# Nanobody mutations against pyridoxal phosphate homeostasis protein

The target, pyridoxal phosphate homeostasis protein from the FCB group (possibly one domain of it): MSLSGNLIEIREKIIRAQRRGGFSHPVLITAATKTHPPQVIEQAYASGLRCIGENKVQEAEEKFSLLPSLPGLEKRMIGHLQSNKINKAISLFDSIDSINSLSLADKLNVRANNCGKTVSVLLEINTSGEETKSGFNSQNDEEILACFELSNIKIKGLMTVGPFVKDKKETRKAFSLLRELKEGANSQIPSGYPKMKELSMGMSGDFEIAMEEGGTMVRLGTALFGPRREYMKQKKQ

The starting nanobody, numbered sequentially along its chain: EVQLVESGGGLVQAGESLRLSCAASGSTSYIIISGWYRQPPGKQREGVAAISISGDATYAESVKGRFAISKANAKNTVYLQMNSLRPEDTAVYYCKVRKKFQDYWGQGTQVTVSS

A model of the two together, with the target as the first chain:
């Protein structure tokens, strides 16, 4: 199936899943381009995609330096951000979707202030209930609310990866929890502060459930690029 | 719901040092910024130093290189080390913290620097 054919199918599945959940808002498809060469980013752009996500700052720096001008392409950091990579991430990305603690948010805020910038972010939430997993504690909105006081970051919404186990019921619980947490936090933000609008949830294996639960962004790799990514990885040896 | 108690003020000679402490109690989790302000005699309160939750410090120009802010998270305490004190540093010094969209202030501690 071609990238364009995959996109048509994905968009149809999104519309049907949203209808099942009672939603009709626009959904942003973020093409997860980690491990793909820059040519795959250009192919995604040619197909009409305007948002990509990268997991590693160093990989992104190398790949972006090889790209031609791609007007309107939004670049998102969707993987773990190390503190020593913050300055590079600010220069490379339009949004950092993986802010997983108040400490990291504050470090980003300080570096953004030093550069005279305001950086768009999503807060990554641990919806698994496991303390060892990455992200803000979903049962404690106090840390999340503290992030809104950081003047050089703009918190657009929440992100979650969801559970590792492929249980549809647990996956739905995780995505519903993210939506409820956004709504609950928004109700506590004082008048005059912007409210969160975005829910980044759902990947190739579970985006239909995410759409049923009100997701506004999905992060798709395999669903877009299919088994050809595997062939490209093997060939690069 | 946060209470702040300053200590360490007093009378000193120009060129000497003082260390101010601000102990926080009550609901102290997720204080995002802590700072010191001062009100010189007959003047408006002005910012002196601030420290973020991750430990990043900022200073008023008039105190850079002489004052150092720090914190001990385990004690919920913020410090201001004041070196090479000058008569113009004479003021009531206030501790402030920011939590949950609110500012909390201490009662102030007097610092007097004689020439």
């Amino acid at each position: 199936m071609s990238l364009s054919g995959n996109l048509i199918e994905i968009r149809e599945k999104i519309i049907r899943a949203q209808r099942r959940g009672g939603f009709s808002h626009p959904v942003l498809i973020t093409a997860a381009t980690k491990t793909h060469p820059p040519q795959v980013i250009e192919q995604a752009y040619a197909s009409g995609l305007r948002c990509i996500g990268e997991n590693k700052v160093q990989e992104a720096e190398e790949k972006f330096s090889l790209l031609p001008s791609l007007p309107g392409l939004e670049k998102r950091m969707i993987g773990h951000l190390q503190s020593n990579k913050i300055n590079k991430a600010i220069s490379l990305f339009d949004s950092i979707d993986s802010i997983n603690s108040l400490s990291l948010a504050d470090k980003l805020n300080v570096r953004a202030n030093n550069c005279g910038k305001t950086v768009s972010v999503l807060l990554e939430i641990n919806t698994s209930g496991e303390e060892t997993k990455s992200g803000f504690n979903s049962q404690n909105d106090e840390e999340i609310l503290a992030c809104f006081e950081l003047s050089n970051i703009k918190i657009k919404g929440l992100m979650t990866v969801g559970p590792f186990v492929k249980d549809k019921k647990e996956t739905r619980k995780a995505f519903s929890l993210l939506r409820e947490l956004k709504e609950g936090a928004n109700s506590q933000i004082p008048s005059g502060y912007p409210k969160m609008k975005e829910l980044s949830m759902g990947m190739s294996g579970d985006f239909e459930i995410a759409m049923e639960e009100g997701g506004t962004m999905v992060r798709l790799g395999t669903a877009l690029f299919g088994p050809r990514r595997e062939y490209m990885k093997q060939k690069k040896q | 719901e946060v209470q702040l108690v300053e200590s360490g003020g007093g009378l000193v000679q120009a060129g000497e040092s003082l260390r101010l402490s601000c102990a926080a109690s009550g609901s102290t989790s997720y204080i995002i910024i802590s700072g010191w302000y001062r009100q010189p005699p007959g003047k408006q309160r002005e910012g002196v130093a601030a420290i973020s939750i991750s430990g990043d410090a900022t200073y008023a120009e008039s105190v850079k290189g002489r004052f150092a802010i720090s914190k001990a998270n385990a004690k919920n305490t913020v410090y201001l080390q004041m070196n090479s004190l000058r008569p113009e540093d004479t003021a009531v010094y206030y501790c402030k913290v920011r939590k949950k969209f609110q500012d909390y202030w201490g009662q102030g501690t007097q610092v007097t620097v004689s020439s």

All structures and binding effects here are computed predictions, and none is an experimental finding.

Candidate 1. The binder's Y30 (CDR1) lies against target L102, E142 and E143 and hydrogen-bonds to N140. Its S54 (CDR2) hydrogen-bonds to target D106, and its F101 (CDR3) nestles among target F148, E149, P190 and Y193. What follows from Y to L at position 30, S to G at 54 and F to T at 101? Result: Predicted binding is much weaker, with no reliable placement. Losing two rings and a hydroxyl probably strips the interface.

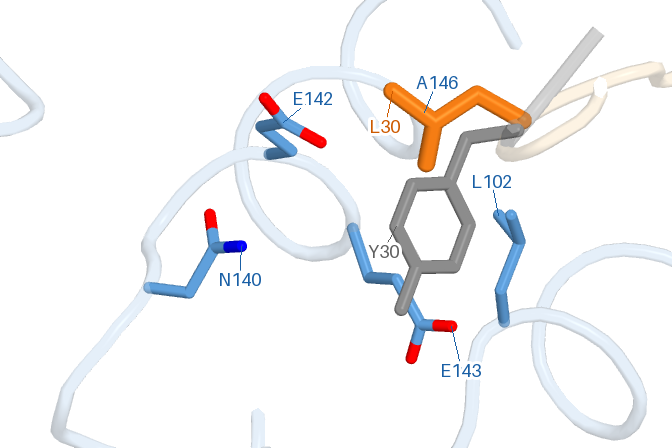
Y to L at position 30 near target L102, N140, E142 and E143, with the old side chain gray, the new one orange and target residues blue. These views use one predicted model apiece and draw its polar contacts as dashes; only those that persist from model to model count as bonds in the text.

Candidate 2. Binder S29 hydrogen-bonds to target E142 and S54 to D106, while binder D56 touches target V110. How do S to I at position 29, S to K at 54 and D to E at 56 fare? Result: The calculation strongly disfavors them, and docking is uncertain. Lysine may fit poorly where serine's hydroxyl met D106.

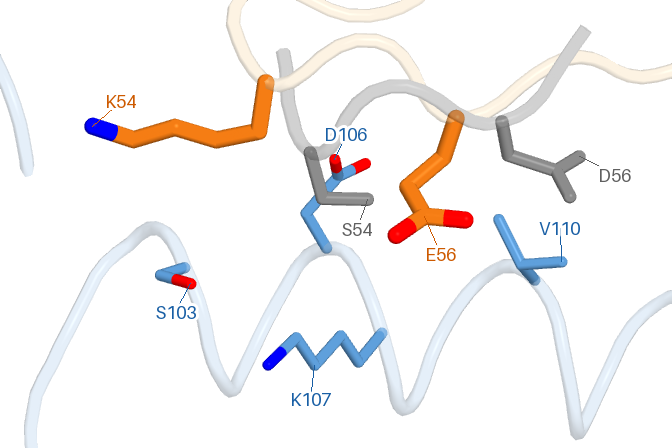
S to K at position 54 and D to E at 56, near target D106 and V110.

Candidate 3. Binder R98 forms a salt bridge with target E149, while Y30 and F101 supply aromatic contacts. What about Y to R at position 30, R to Y at 98 and F to W at 101? Result: The modelled interface deteriorates sharply, leaving no dependable pose. Tyrosine cannot replace the charge pairing, and tryptophan may be too bulky.

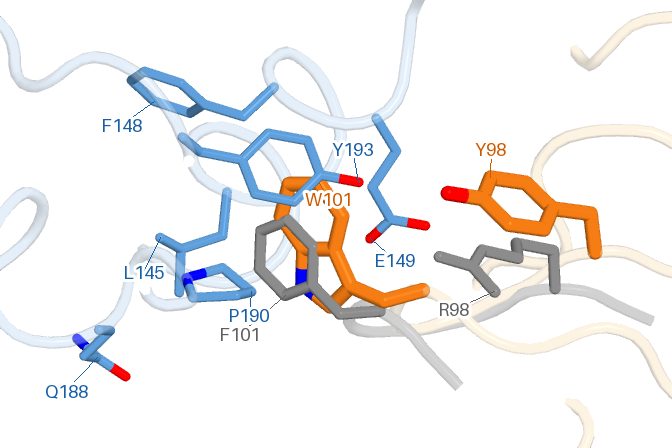
F to W at position 101 and R to Y at 98, near target F148, E149 and Y193.

Candidate 4. Binder S52 and S54 both hydrogen-bond to target D106, and Y30 to N140. What comes of Y to G at position 30, S to V at 52 and S to R at 54? Result: This is far inferior by the score, with no settled orientation. Removing all three hydroxyls plausibly undermines both polar anchors.

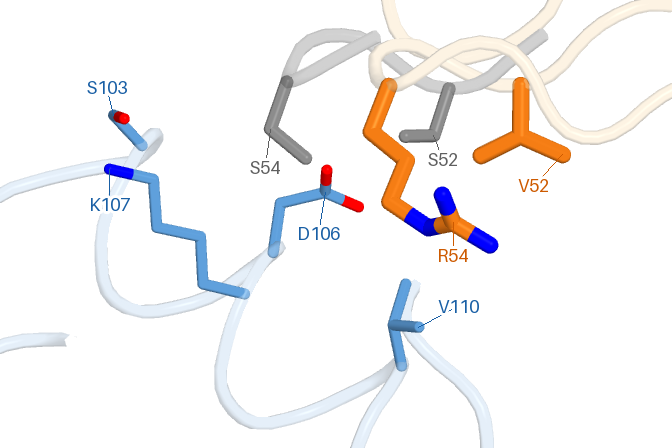
S to R at position 54 and S to V at 52, near target D106.

Candidate 5. With binder Y30 bonded to target N140 and S52 to D106, what do Y to I at position 30 and S to D at 52 do? Result: They are predicted to weaken binding greatly, and no convincing complex emerges. Isoleucine lacks tyrosine's hydroxyl, and aspartate likely repels D106.

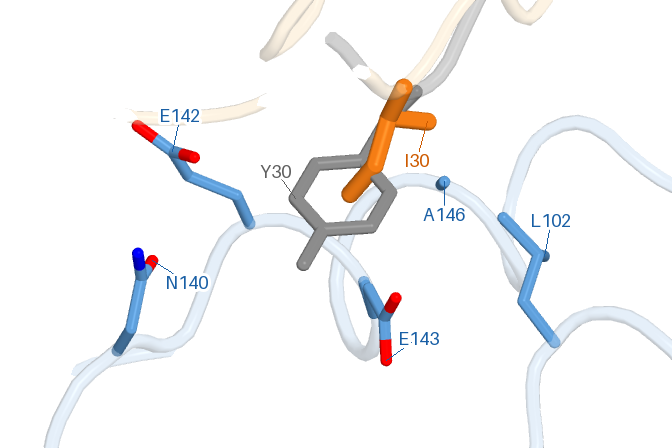
Y to I at position 30, near target L102, N140 and E143.

Candidate 6. Binder S29 bonds to target E142, and S52 and S54 to D106. What is the effect of S to K at position 29 and S to T at both 52 and 54? Result: The calculation favors this set, which becomes the running best. K29 only grazes E142, but both threonines keep the D106 bonds, and T54 adds contact with target S103 and K107. Its extra methyl may help, though no mutation is tested alone.

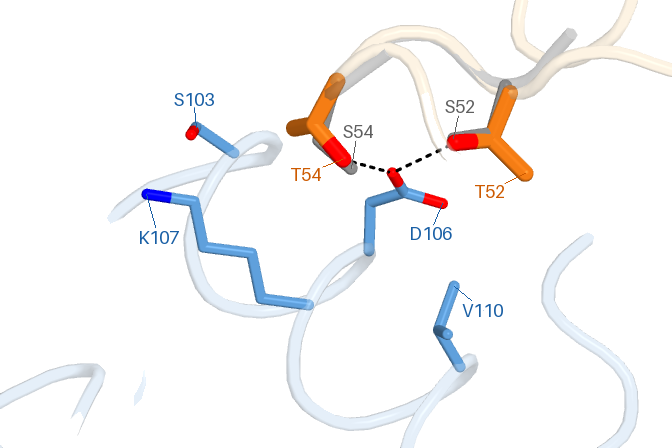
S to T at positions 52 and 54, near target S103, D106 and K107.

Candidate 7. Binder Y30 now rests against target N140, E142 and E143, and F101 remains beside F148 and Y193. How do Y to E at position 30 and F to Y at 101 compare with the running best? Result: Predicted binding is far weaker, and the pose is unresolved. The target's two glutamates would likely repel another.

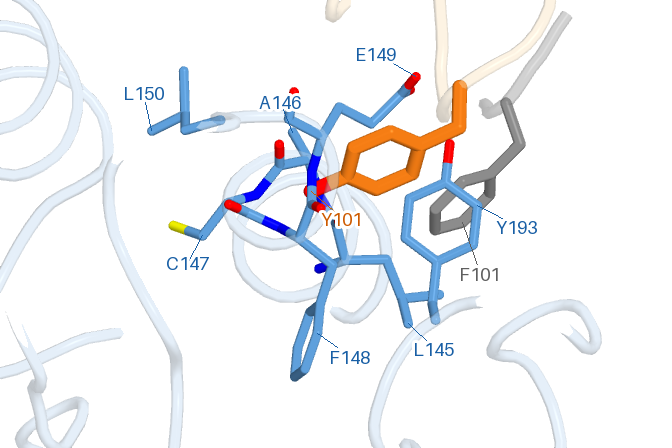
F to Y at position 101, laid onto the earlier pose near target F148, E149 and Y193.

Candidate 8. Binder K99 pairs with target E142, which Y30 also touches, while F101 contacts E149. What happens with Y to R at position 30, K to H at 99 and F to Y at 101? Result: The combination is heavily disfavored by the calculation and cannot be placed reliably. Histidine, shorter and mostly neutral, probably forfeits the salt bridge.

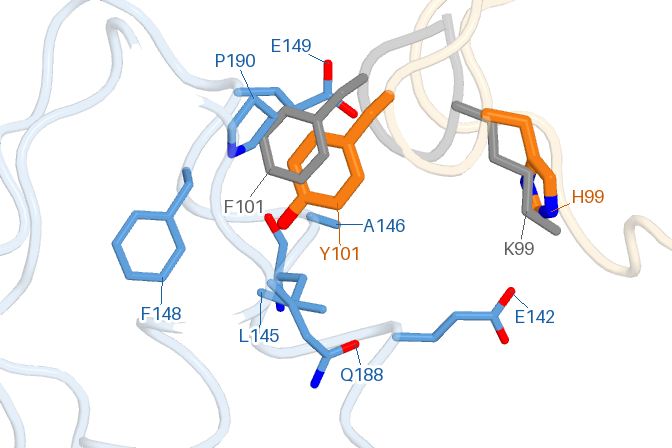
F to Y at position 101 and K to H at 99, laid onto the earlier pose near target E142 and E149.

Candidate 9. Binder Y30 meets target N140, D56 meets V110, and F101 meets F148. What results from Y to K at position 30, D to S at 56 and F to Y at 101? Result: The modelled interface deteriorates badly, with no trustworthy arrangement. Positive charge may be no substitute for the ring at 30, though the other mutations could contribute.

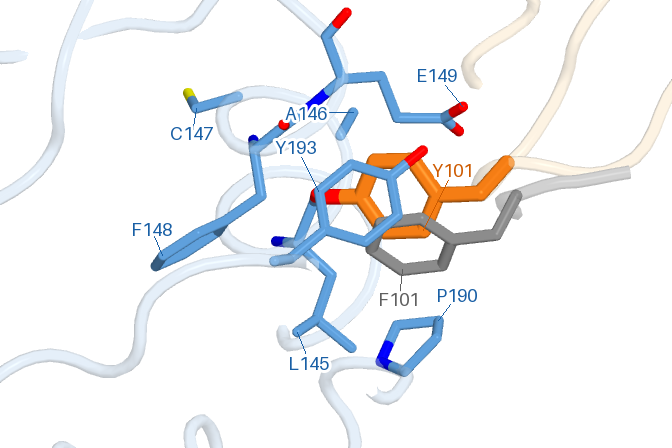
F to Y at position 101, laid onto the earlier pose near target F148, P190 and Y193.

Candidate 10. Binder I33 in CDR1 has no steady target contact, and K99 pairs with target E142. How do I to T at position 33 and K to R at 99 fare? Result: They are predicted to strengthen binding and join the running best. T33 makes no steady contact either, and R99 keeps the salt bridge. Binder K100 now also pairs with E142, and F101 reaches target L145, suggesting that CDR3 settles more snugly.

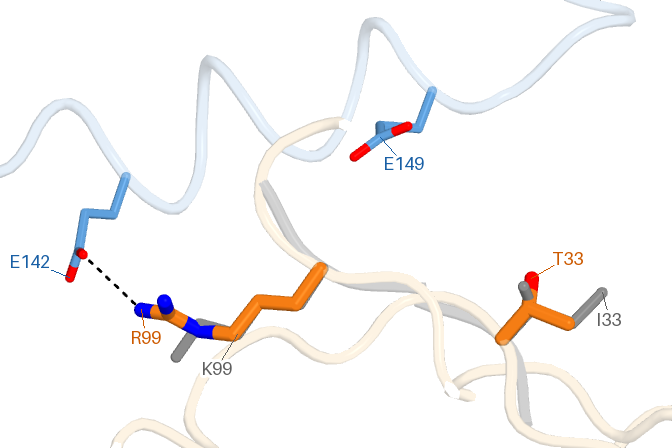
K to R at position 99 and I to T at 33, with target E142 and E149.

Candidate 11. Binder T54 bonds to target D106, and F101 sits among L145, F148, E149, P190 and Y193. What about T to F at position 54 and F to W at 101? Result: By the score this is far inferior, and its placement is uncertain. Phenylalanine loses a hydroxyl bond, and tryptophan may crowd its site.

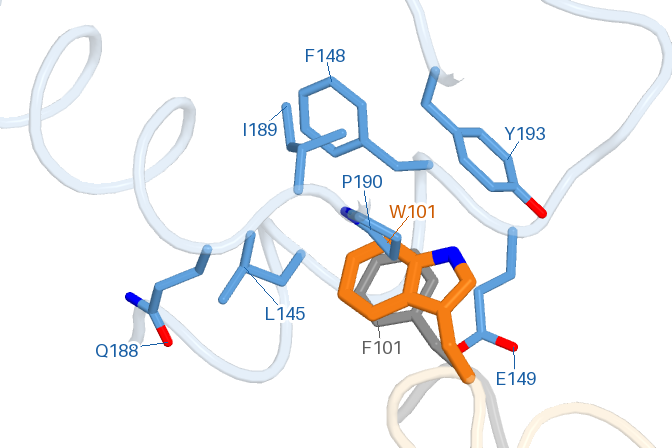
F to W at position 101, near target L145, F148, P190 and Y193.

Candidate 12. Binder Y30 touches target E142 and E143, I53 touches L102 and D106, and D56 touches V110. What follows from Y to R at position 30, I to V at 53 and D to I at 56? Result: Predicted binding is much weaker. R30 forms salt bridges with E142 and E149, but binder R99 and K100 lose theirs to E142, perhaps through competition. I56 gains target D106 and K107, while V53 keeps only L102 and binder T54 loses K107.

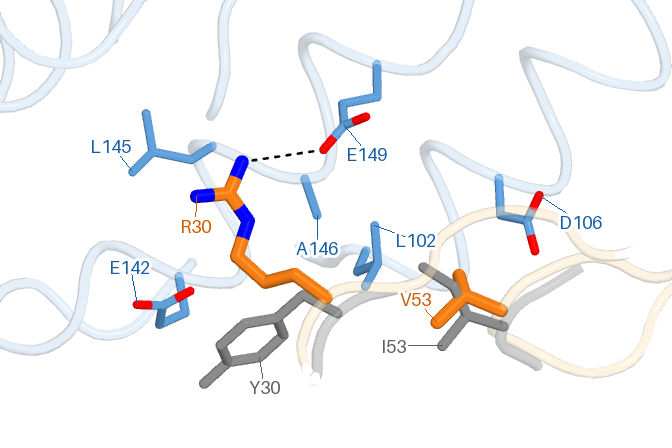
Y to R at position 30 and I to V at 53, with the old binder laid onto the new pose near target L102, E142 and E149.

Candidate 13. Binder T52 bonds to target D106, I53 touches L102 and D106, and F101 lies beside F148. What comes of T to E at position 52, I to V at 53 and F to Y at 101? Result: The calculation strongly disfavors them and finds no firm pose. Like aspartate earlier, glutamate at 52 probably repels D106.

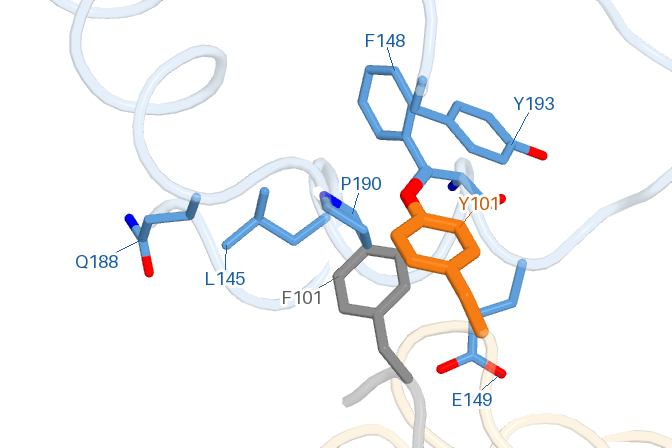
F to Y at position 101, near target L145, F148 and Y193.

Candidate 14. Binder I53 rests against target L102 and D106. What does I to D at position 53 do alone? Result: It is predicted to weaken binding severely, leaving no credible docking. Aspartate likely both loses nonpolar contact with L102 and repels D106.

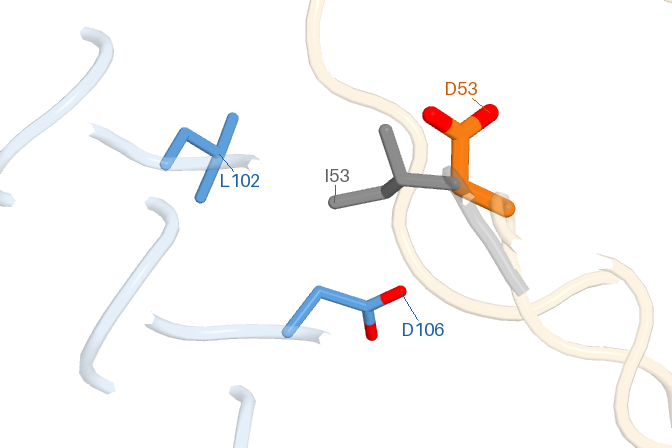
I to D at position 53, near target L102 and D106.

Candidate 15. Binder D56 touches target V110. What does D to Y at position 56 do alone? Result: The modelled interface improves, and the mutation enters the running best. Y56 keeps the V110 contact and hydrogen-bonds to target N114. A ring plausibly suits valine's nonpolar surface better than a carboxylate does.

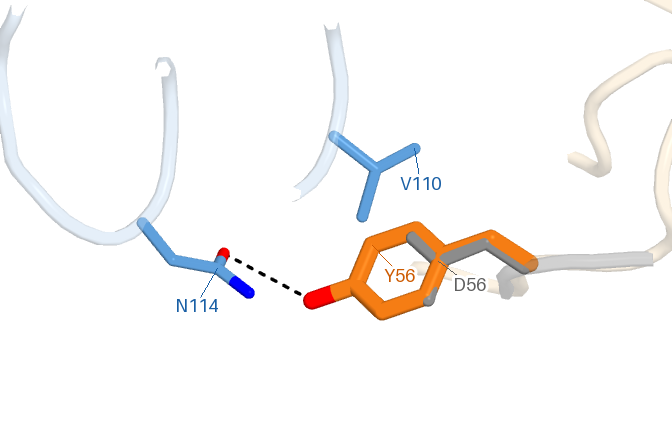
D to Y at position 56, near target V110 and N114.

Candidate 16. Binder I53 now touches only target L102, while binder A57 and Q102 make no steady contacts. How do I to F at position 53, A to P at 57 and Q to K at 102 fare? Result: This candidate is superior by the score and becomes the running best. F53 spans target L102, S103 and D106, whereas binder P57 and K102 still lack steady contacts. Binder I32 trades target A146 for L150, and Y56 loses its N114 bond. The ring's wider coverage may explain the gain, but its effect is not isolated.

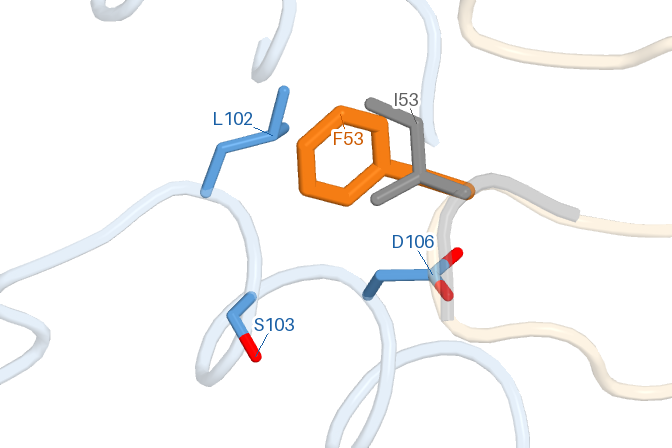
I to F at position 53, near target L102, S103 and D106.

Candidate 17. Binder T54 bonds to target D106 through both side chain and backbone, and F101 contacts L145, F148, E149, P190 and Y193. What about T to Y at position 54 and F to Y at 101? Result: Predicted binding is weaker, so the running best stands. Y54 reaches target V110 but loses S103 and the side-chain bond to D106. Y101 bonds to the backbone of L145 but loses F148. These losses apparently outweigh the gains, including a new backbone bond from binder F53 to D106.

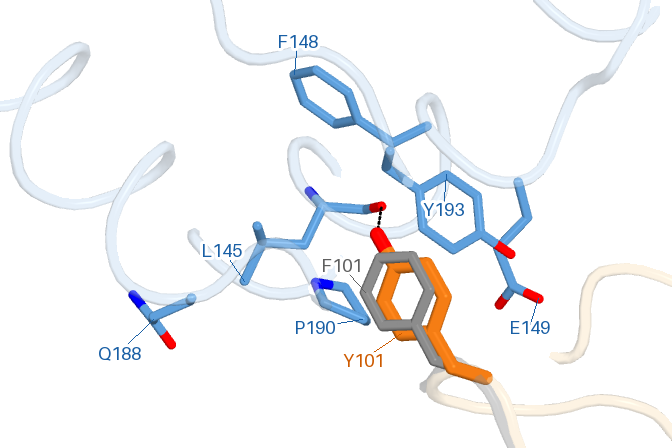
F to Y at position 101, near target L145, F148, E149 and Y193.

Candidate 16 is the overall best, carrying the mutations of candidates 6, 10 and 15 along with its own. It has a confidently modelled interface and is far superior to the start by the score.

Its sequence: EVQLVESGGGLVQAGESLRLSCAASGSTKYIITSGWYRQPPGKQREGVAAITFTGYPTYAESVKGRFAISKANAKNTVYLQMNSLRPEDTAVYYCKVRRKFKDYWGQGTQVTVSS

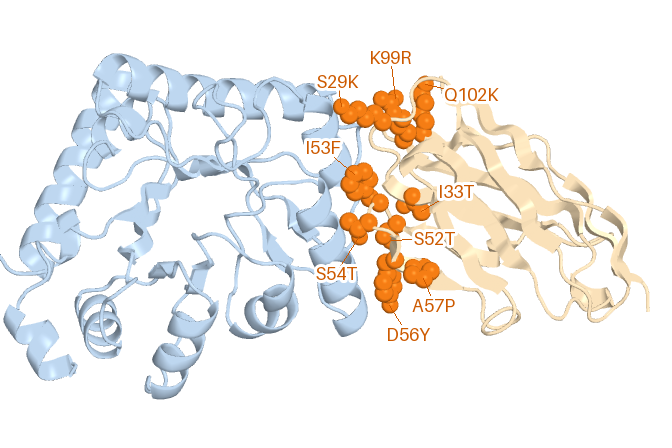
The final complex, with the target pale blue, the binder pale orange and side chains that differ from the start as orange spheres.

In the binder's CDR2, the predictions favor threonines at 52 and 54, whose small hydroxyl side chains bond to target D106. They also favor phenylalanine at 53 over target L102 and tyrosine at 56 against V110. In CDR3, they favor positive residues at 98 to 100, pairing with target E149 and E142, and phenylalanine at 101 among L145, F148, P190 and Y193. In CDR1, they favor tyrosine at 30 bonded to target N140, with I32 retained against L102, E149 and L150.

The predictions argue against acidic residues at 52 or 53, glycine or large side chains at 54, and replacing Y30 or F101. Of these warnings, only aspartate at 53 is tested alone, so the rest are inferences from combined mutations.